Interviewer: Which surface of the target does this antibody cover?

Designer: It covers a patch of strands and neighbouring loops, with both hydrophobic and charged side chains, on an aminodeoxyfutalosine deaminase/imidazolonepropionase-like composite domain-containing protein. All structures and binding outcomes here are computed, not measured.

Interviewer: The target sequence is: MLTIHAAEEVRRTWDDPEPIKDGAVVVDGAVVRAVGAADAVRQRFPDARVRQWPGVLGPGRVHEGPLPQAPSPRERIHEVLKSGATAVLDQHAGTPELRAAAARNHLVVLPRPHTPAIVELGRADLVAFDDSGACVATVCAGRLVHRRR

The starting antibody Fv is: VH: QVQLQQSGPRLVRPSQTLSLTCAISGDSSSSKVIILSWIRQSPSRGLEWLGRTLLKSSGGNDYAVSVKSRITVNPDTSRNQFTLQLNSVTPEDTALYYCARQDTSGSPREYGGFYYWGQGTLVTVSS VL: QSALTQPASVSGSPGQSITISCTGTSSDVGNLLAVNWYQQHPDKAPKVLLYEVSQRPSGVSSRFSGSKSGNTASLTISGLQAEDQADYHCSSNAGDGEIVFGGGTKLTVL

Here is the predicted structure of the unmutated complex.
Amino acid sequence: MLTIHAAEEVRRTWDDPEPIKDGAVVVDGAVVRAVGAADAVRQRFPDARVRQWPGVLGPGRVHEGPLPQAPSPRERIHEVLKSGATAVLDQHAGTPELRAAAARNHLVVLPRPHTPAIVELGRADLVAFDDSGACVATVCAGRLVHRRR
Amino acid sequence: QVQLQQSGPRLVRPSQTLSLTCAISGDSSSSKVIILSWIRQSPSRGLEWLGRTLLKSSGGNDYAVSVKSRITVNPDTSRNQFTLQLNSVTPEDTALYYCARQDTSGSPREYGGFYYWGQGTLVTVSS
Amino acid sequence: QSALTQPASVSGSPGQSITISCTGTSSDVGNLLAVNWYQQHPDKAPKVLLYEVSQRPSGVSSRFSGSKSGNTASLTISGLQAEDQADYHCSSNAGDGEIVFGGGTKLTVL
Repeated sequence: MLTIHAAEEVRRTWDDPEPIKDGAVVVDGAVVRAVGAADAVRQRFPDARVRQWPGVLGPGRVHEGPLPQAPSPRERIHEVLKSGATAVLDQHAGTPELRAAAARNHLVVLPRPHTPAIVELGRADLVAFDDSGACVATVCAGRLVHRRR
Repeated sequence: QVQLQQSGPRLVRPSQTLSLTCAISGDSSSSKVIILSWIRQSPSRGLEWLGRTLLKSSGGNDYAVSVKSRITVNPDTSRNQFTLQLNSVTPEDTALYYCARQDTSGSPREYGGFYYWGQGTLVTVSS
Repeated sequence: QSALTQPASVSGSPGQSITISCTGTSSDVGNLLAVNWYQQHPDKAPKVLLYEVSQRPSGVSSRFSGSKSGNTASLTISGLQAEDQADYHCSSNAGDGEIVFGGGTKLTVL
């Protein structure tokens, strides 16, 4: 199923000097199919379902610090996703229970940080932040795993 | 393990259609999108991506602008294969043709790269 | 003309380090976000060495490393060995879903 994630601004990287105004990211399963202006993307993929987000859409973040405290490994992983991260570091997710919780959500466990990026034909890890900086949506491996109303 | 096996003619006359087939074996995941491409290589142009199809998805095909008017890539999921058809060939289409595959198996490290390649088919276009 | 420029050839002696560059020459590929590197020995298909600029697949020696700065990605081979003699190709995304390859670099081990 094709889903277009659109926002007032799309950044391929968070430090992108030329973000895409009224941009969109097309997701097919776990894959980014296209990134571009929303009008061009809708013309290219007319049968895609559209989800419009407020604010800025960019690549899912890497949570580099210790995981948030919560009563269970599942809840700790959920806090990471709610913050807009789609990856954590190996050194902070060392128990079998945390790895299982991460795997259930397709959250990536990395040996080292990398620079997050939206890449065509890459894994669809996206996050939307509204004007206040709040995470309103997290897409992890193409799945909408967090949505704020 | 994933293997790609190519078949097709090695000699094609100008103005005819070049047709190649790539058979895929060893597919280990039913839930991932599998990206299949044709890539050719010649001394004058180096490696040249021609087009792709996505198996197990609802997306369309993508083609390089340079061949878009002449190319078709056809998936055949029932036979685990895909084909290249390049119409109206000229001697400039003489090249070593590869099929190639990349996976989206949930590892960000594997997307964008062509990890599996066919053995290559040298196609000569001449009278 | 490729939208990615590589030197045509580079050489080095065993044990040395060498670097191969890949430069985006248009706005469509200048960001180099998805640069991949391939090694190709004669009569063989290309083999992935690096993806996403600097990431090594399982089984690729740590002697191969990658980086980027501005519009240029770099492949560095340390501890050069005779079997490193091959052609090296970079690739990146271009607009509208296209993949572009650099012209290739022939590495000669002296």

How do they meet?

Designer: I mark antibody residues HC or LC, for heavy or light chain, and number each chain sequentially, without an antibody numbering scheme. Unmarked residues belong to the target. In CDR-H2, HC S57 hydrogen-bonds to D28, while the nearby framework residue HC D62 forms salt bridges with R33 and R44. HC V33 rests on V31, HC I35 and HC R52 on L121, and LC A34 on V119.

Interviewer: What happens with HC S58F/G59L/T104N plus LC N31G?

Designer: This mutant is predicted to be strongly deleterious, so the start remains the running best. Originally, HC S58 hydrogen-bonds to the backbone of M1 and L2, and the backbone of HC G59 to D28. Bulky replacements may crowd that region, but the mutant cannot be placed reliably on the target, so its contacts are unknown.

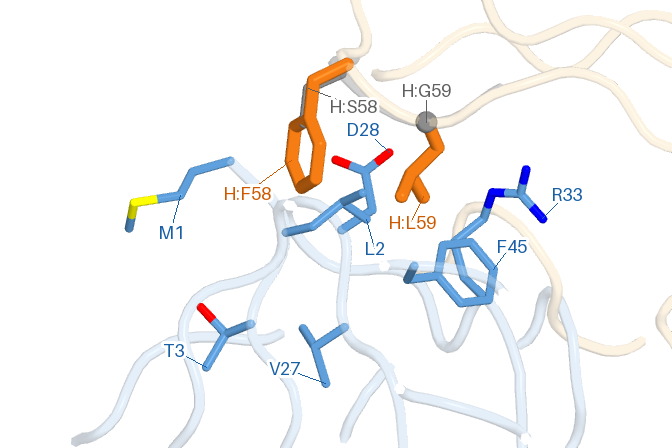
HC S58F/G59L laid onto the earlier pose near target M1, L2 and D28, with old side chains gray, new ones orange and target residues blue. The close-ups each come from a single predicted structure, whose polar contacts are dashed; the text counts only contacts that most of the models share.

Interviewer: How about HC L54F/G112T?

Designer: The pair is predicted to be beneficial and becomes the running best. HC L54 lies against R33, whereas the larger phenylalanine reaches both R33 and L121. HC T112 grazes L121 and G122, where glycine has no stable contact. The pose shifts, and HC Y111 leaves G122 and R123. Better cover for hydrophobic L121 may explain the gain, though either substitution could be responsible.

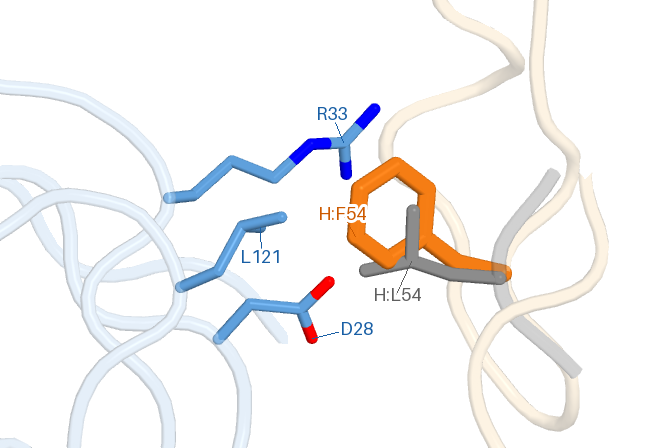
HC L54F beside target D28, R33 and L121.

Interviewer: And LC I99T on top of that?

Designer: It is predicted to be beneficial and is carried forward. Neither isoleucine nor the smaller, more polar threonine keeps contact with the target from this CDR-L3 position, so the contacts do not explain the improvement.

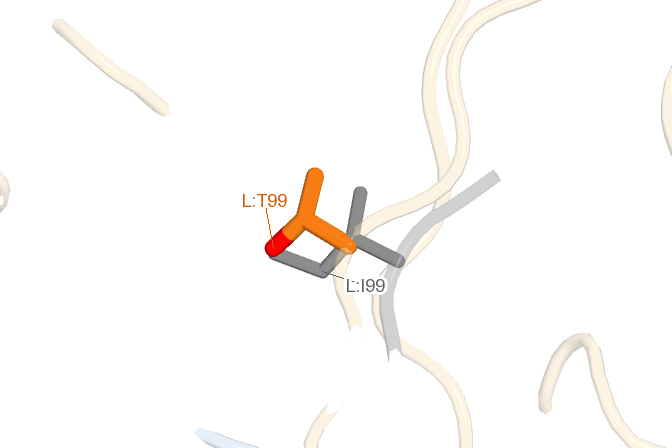
LC I99T, with no target residue close enough to draw.

Interviewer: What does LC N93R do?

Designer: The prediction is deleterious, and asparagine stays. In the running best, LC N93 in CDR-L3 sits against L121. Arginine lies against E120 instead, with no salt bridge despite the opposite charges, and LC L33 loses its contact with T13. The long, charged side chain may fit this spot poorly.

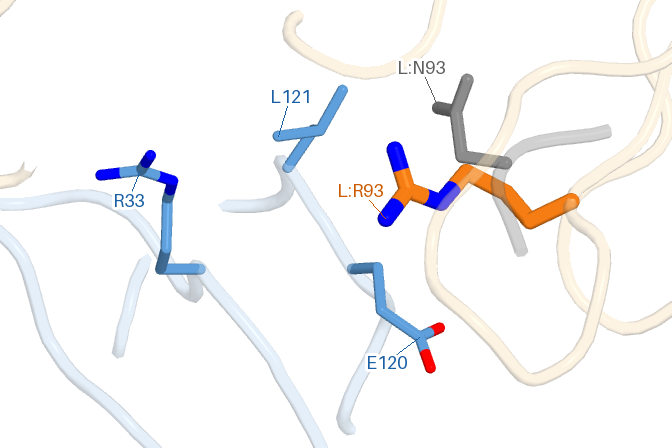
LC N93R near target R33, E120 and L121.

Interviewer: What about HC R52K/G60R/T104D/P108G?

Designer: Together they are predicted to be deleterious and are dropped. HC K52 still meets L121, but HC R60 trades glycine's backbone hydrogen bond to R33 for a position near the like-charged R44. HC D104 loses threonine's light contacts, and HC G108 loses proline's packing against V108 and R123. The pose shifts, and the salt bridge from HC D62 to R33 breaks. Repulsion and lost packing could both contribute.

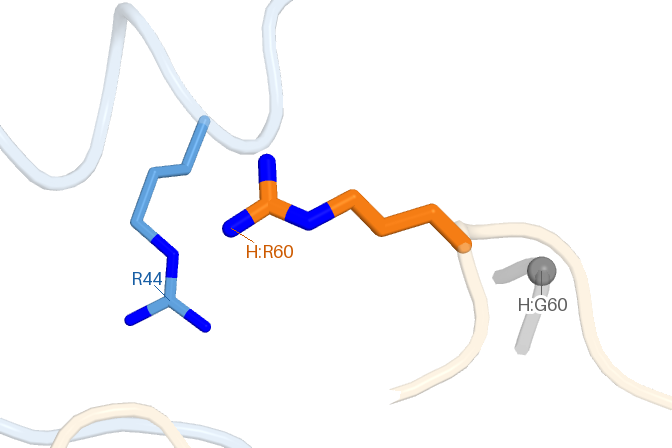
HC G60R beside target R44.

Interviewer: And HC R52K/S57D?

Designer: That mutant is predicted to be strongly deleterious, leaving the running best unchanged. HC K52 exchanges L121 packing for a salt bridge with E120. HC D57 loses serine's hydrogen bond to D28 and brings one acid near another, while LC A34 comes off V119. The new salt bridge apparently cannot cover those costs.

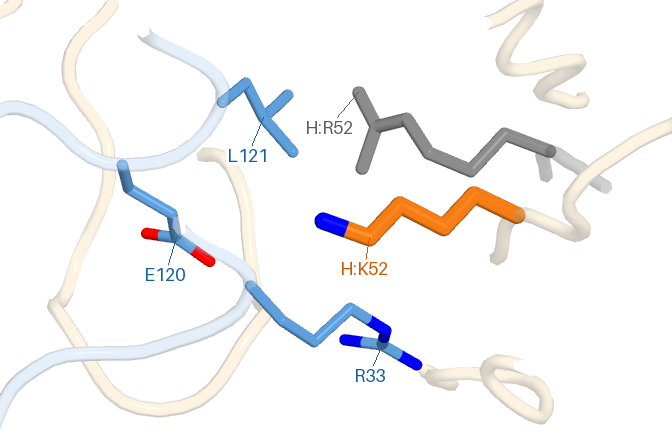
HC R52K with target R33, E120 and L121.

Interviewer: How does HC G59W fare with LC G97Y?

Designer: It is predicted to be strongly deleterious, so neither is kept.

Interviewer: And HC G59W with LC G95R?

Designer: That pair is predicted to be strongly deleterious and is discarded. Both glycines make backbone hydrogen bonds, HC G59 to R33 and LC G95 to R44 and E120. These vanish as the pose shifts. Tryptophan contacts D28, V31 and R33, but HC V33 loses V31, and LC R95 approaches positively charged R12. The glycines may permit a close approach that larger residues prevent.

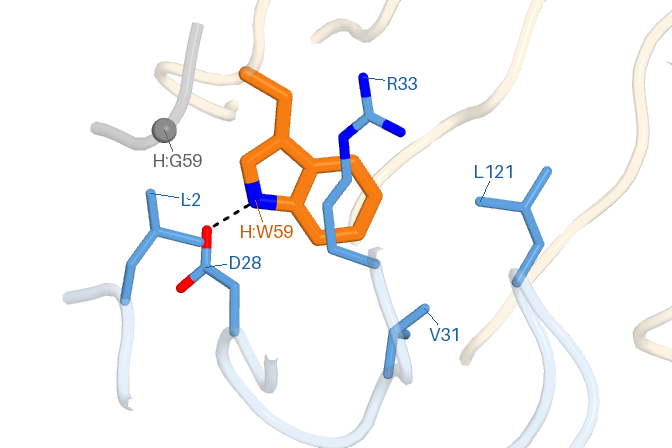
HC G59W among target L2, D28, V31, R33 and L121.

Interviewer: What changes in the HC G59W plus LC G97Y mutant?

Designer: Its large predicted loss comes despite added contacts. Tryptophan lies against L2, D28 and R33, and tyrosine against target A34, R44 and E120, where LC G97 only brushes R44. Again the pose moves, the backbone bond from HC position 59 to R33 disappears, and HC V33 leaves V31. The shared pattern casts suspicion on tryptophan without isolating it.

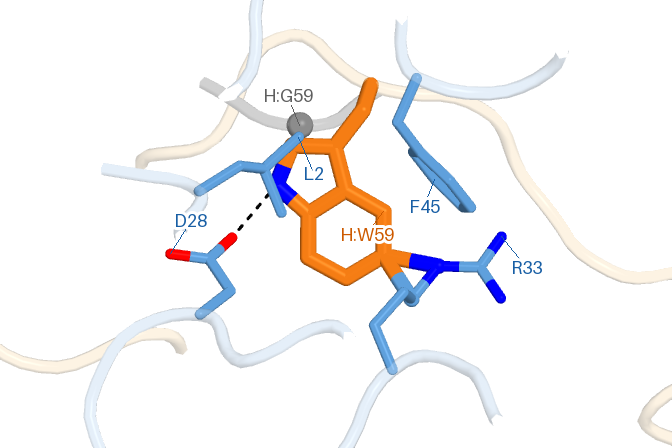
HC G59W near target L2, D28, R33 and F45.

Interviewer: What comes of HC S107G/R109H in CDR-H3?

Designer: The change is predicted to be neutral and is not carried forward. HC position 107 has no lasting target contact either way. HC R109 hydrogen-bonds to the backbone of T115, while histidine only skims H114, G122 and R123, which suggests that this particular bond is dispensable.

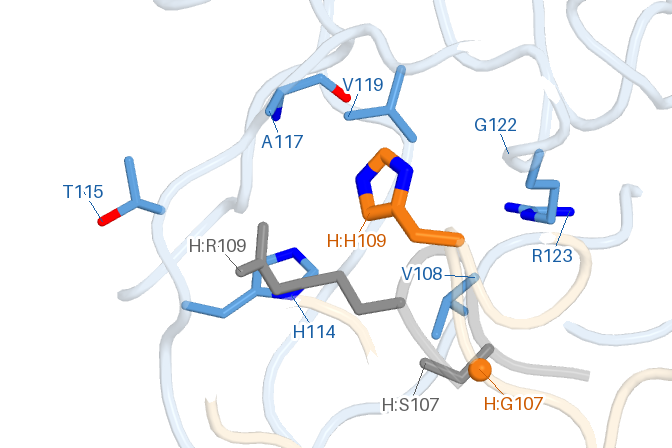
HC S107G/R109H near target H114, T115, G122 and R123.

Interviewer: And HC K32S/T104S with LC N93Y/D96G?

Designer: This too is predicted to be neutral, so the running best stands. HC position 32 stays out of steady contact, HC S104 gives up only glancing ones, and LC position 96 brushes R44 before and after. LC Y93 retains L121 and adds E120. The substitutions may each matter little, or their effects may cancel.

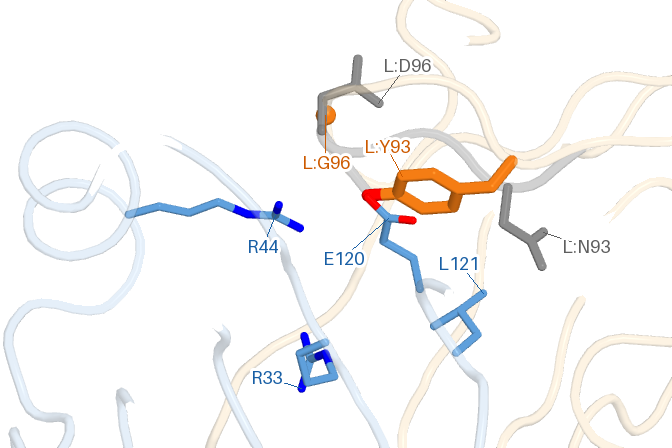
LC N93Y/D96G with target R33, R44, E120 and L121.

Interviewer: What about HC V33I/Y111W with LC A34Y/D96E?

Designer: These are predicted to be beneficial, and all four enter the running best. HC Y111 has no stable contact beforehand, whereas tryptophan spreads across A30, V31, G122 and R123. HC I33 keeps V31 and adds D28, LC Y34 stays on V119, and LC E96 lightly touches E120 as well as R44. A broad ring spanning two target segments is a plausible source of the gain, but its share cannot be separated from the others.

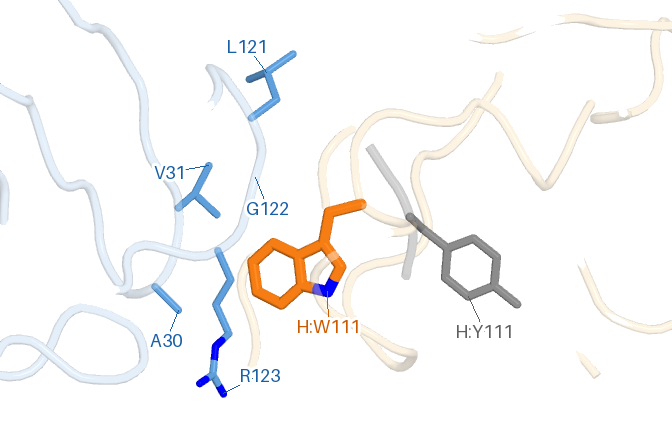
HC Y111W with target A30, V31, L121, G122 and R123.

Interviewer: How does HC S57W/N61Y compare with that design?

Designer: It is predicted to be strongly deleterious and is set aside. Beforehand, HC S57 hydrogen-bonds to D28 and HC N61 just reaches R33. The mutant has no trustworthy modelled arrangement, so I can only infer that losing the serine hydroxyl or adding large rings disturbs CDR-H2.

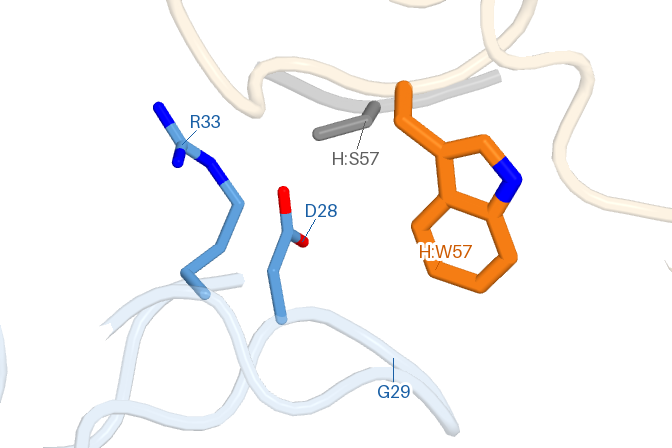
HC S57W near target D28, G29 and R33.

Interviewer: What follows from HC R52L/P108W/W111Y with LC Y34M?

Designer: The predicted effect is strongly deleterious, and none is retained. HC W108 reaches V108, L110 and P116, and LC M34 keeps V119. However, HC Y111 holds none of tryptophan's contacts, and HC L52 only grazes R33 and L121. In the shifted pose, HC F54 also loses L121 and HC G60 its bond to R33. New contacts elsewhere seem not to replace the central ones.

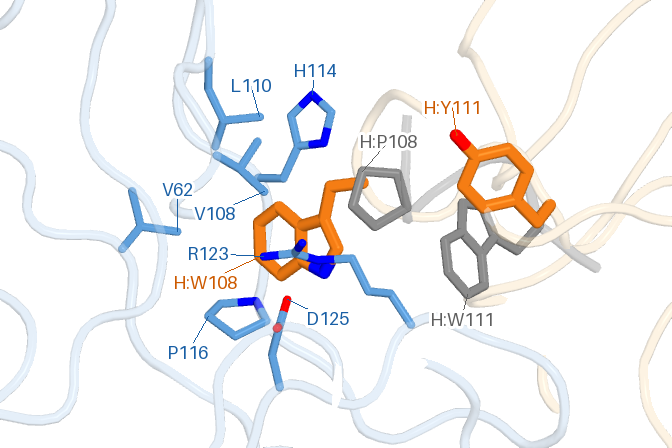
HC P108W/W111Y near target V108, L110, P116 and R123.

Interviewer: And HC I33R/S57V/G59T with LC Y34W?

Designer: This set is predicted to be strongly deleterious, so the running best holds. HC R33 adds a salt bridge to target D28, and LC W34 stays on V119. Valine cannot make the side-chain hydrogen bond of HC S57, and HC T59 bonds to D28 in place of glycine's backbone bond to target R33. The original CDR-H2 arrangement may matter more than simply giving D28 partners.

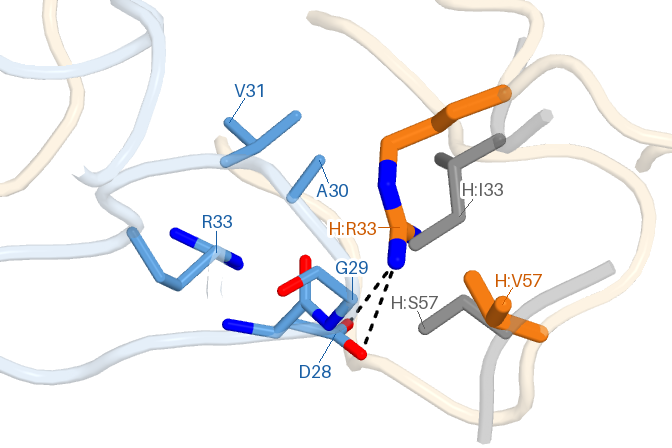
HC I33R/S57V beside target D28, V31 and R33.

Interviewer: What does HC R109E do alone?

Designer: Reversing that charge is predicted to be deleterious, and arginine stays. In the running best it lies against H114 and hydrogen-bonds to it, while glutamate merely brushes L110 and P111. Since histidine is tolerated in an earlier mutant, the cost may come from the negative charge or from losing the H114 contact, without arginine being strictly required.

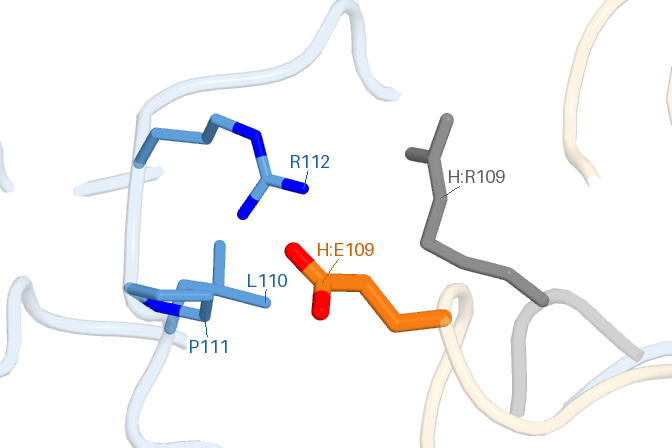
HC R109E near target L110, P111 and R112, with the old binder laid onto the new pose.

Interviewer: How about HC R52V/T112W?

Designer: That combination is predicted to be strongly deleterious and is not adopted. Both original residues press against L121. The short valine hardly reaches it, and tryptophan lies on V119 and G122 instead. HC G59 and HC R109 lose their hydrogen bonds, and LC L33 loses R12. Loosening the fit around L121 is a likely contributor.

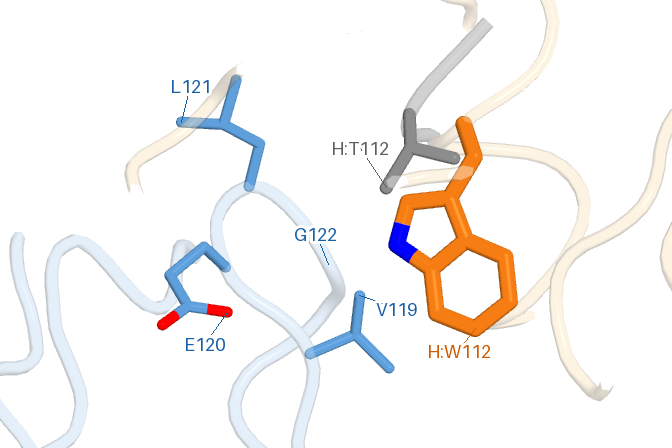
HC T112W with target V119, E120, L121 and G122.

Interviewer: And HC W111Y with LC N93Y?

Designer: The two are predicted to be deleterious, so neither is kept. HC Y111 contacts L121, G122 and R123 but misses A30 and V31. LC Y93 packs against E120 and L121, replacing asparagine's hydrogen bond to the E120 backbone. HC R109 also loses its bond to H114, and LC L33 leaves R12. Because LC N93Y appears in a neutral mutant too, I suspect the smaller ring at HC position 111, though the backgrounds differ.

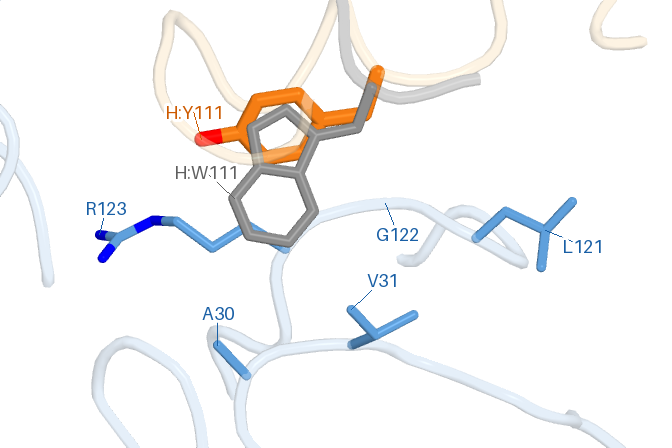
HC W111Y beside target A30, V31, L121, G122 and R123.

Interviewer: Which design is best overall?

Designer: The one carrying HC V33I/L54F/Y111W/G112T and LC A34Y/D96E/I99T. Together these are predicted to be strongly beneficial relative to the start, and the interface is modelled with confidence.

Its sequence is: VH: QVQLQQSGPRLVRPSQTLSLTCAISGDSSSSKIIILSWIRQSPSRGLEWLGRTFLKSSGGNDYAVSVKSRITVNPDTSRNQFTLQLNSVTPEDTALYYCARQDTSGSPREWTGFYYWGQGTLVTVSS VL: QSALTQPASVSGSPGQSITISCTGTSSDVGNLLYVNWYQQHPDKAPKVLLYEVSQRPSGVSSRFSGSKSGNTASLTISGLQAEDQADYHCSSNAGEGETVFGGGTKLTVL

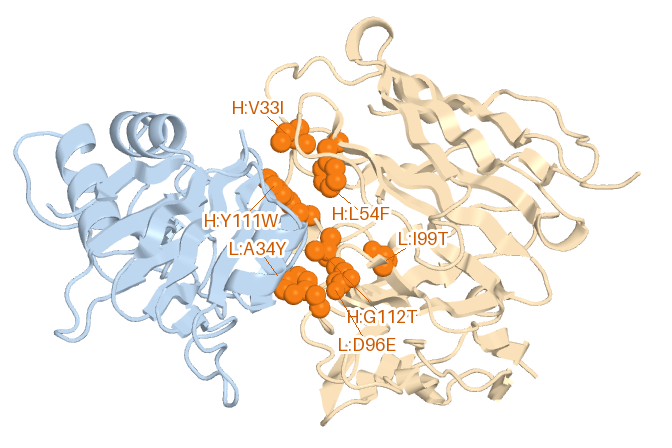
The whole final complex, with the target pale blue, the binder pale orange and side chains that differ from the start as orange spheres.

Interviewer: So what does this target want from a binder?

Designer: The predictions favor close packing around V31 and L121. Aliphatic HC I33 and HC I35 cover V31, and the broad ring of HC W111 links it to G122 and R123. Long HC R52, aromatic HC F54 and compact HC T112 surround L121, while LC L33 and LC Y34 cover V119.

They also favor small residues in CDR-H2, with HC S57 offering a hydroxyl to D28 and HC G59 and HC G60 offering backbone to R33. Acidic HC D62 pairs with R33 and R44, HC P108 rests on V108, HC R109 reaches H114, and the amide of LC N93 meets the E120 backbone. Threonine is preferred over isoleucine at LC position 99, for unexplained reasons.

The clearest things to avoid are arginine at LC position 93 and glutamate at HC position 109. Less certainly, because those substitutions come in groups, the predictions disfavor replacing HC R52, enlarging HC positions 57 to 60, or placing like charges near R12, D28 and R44.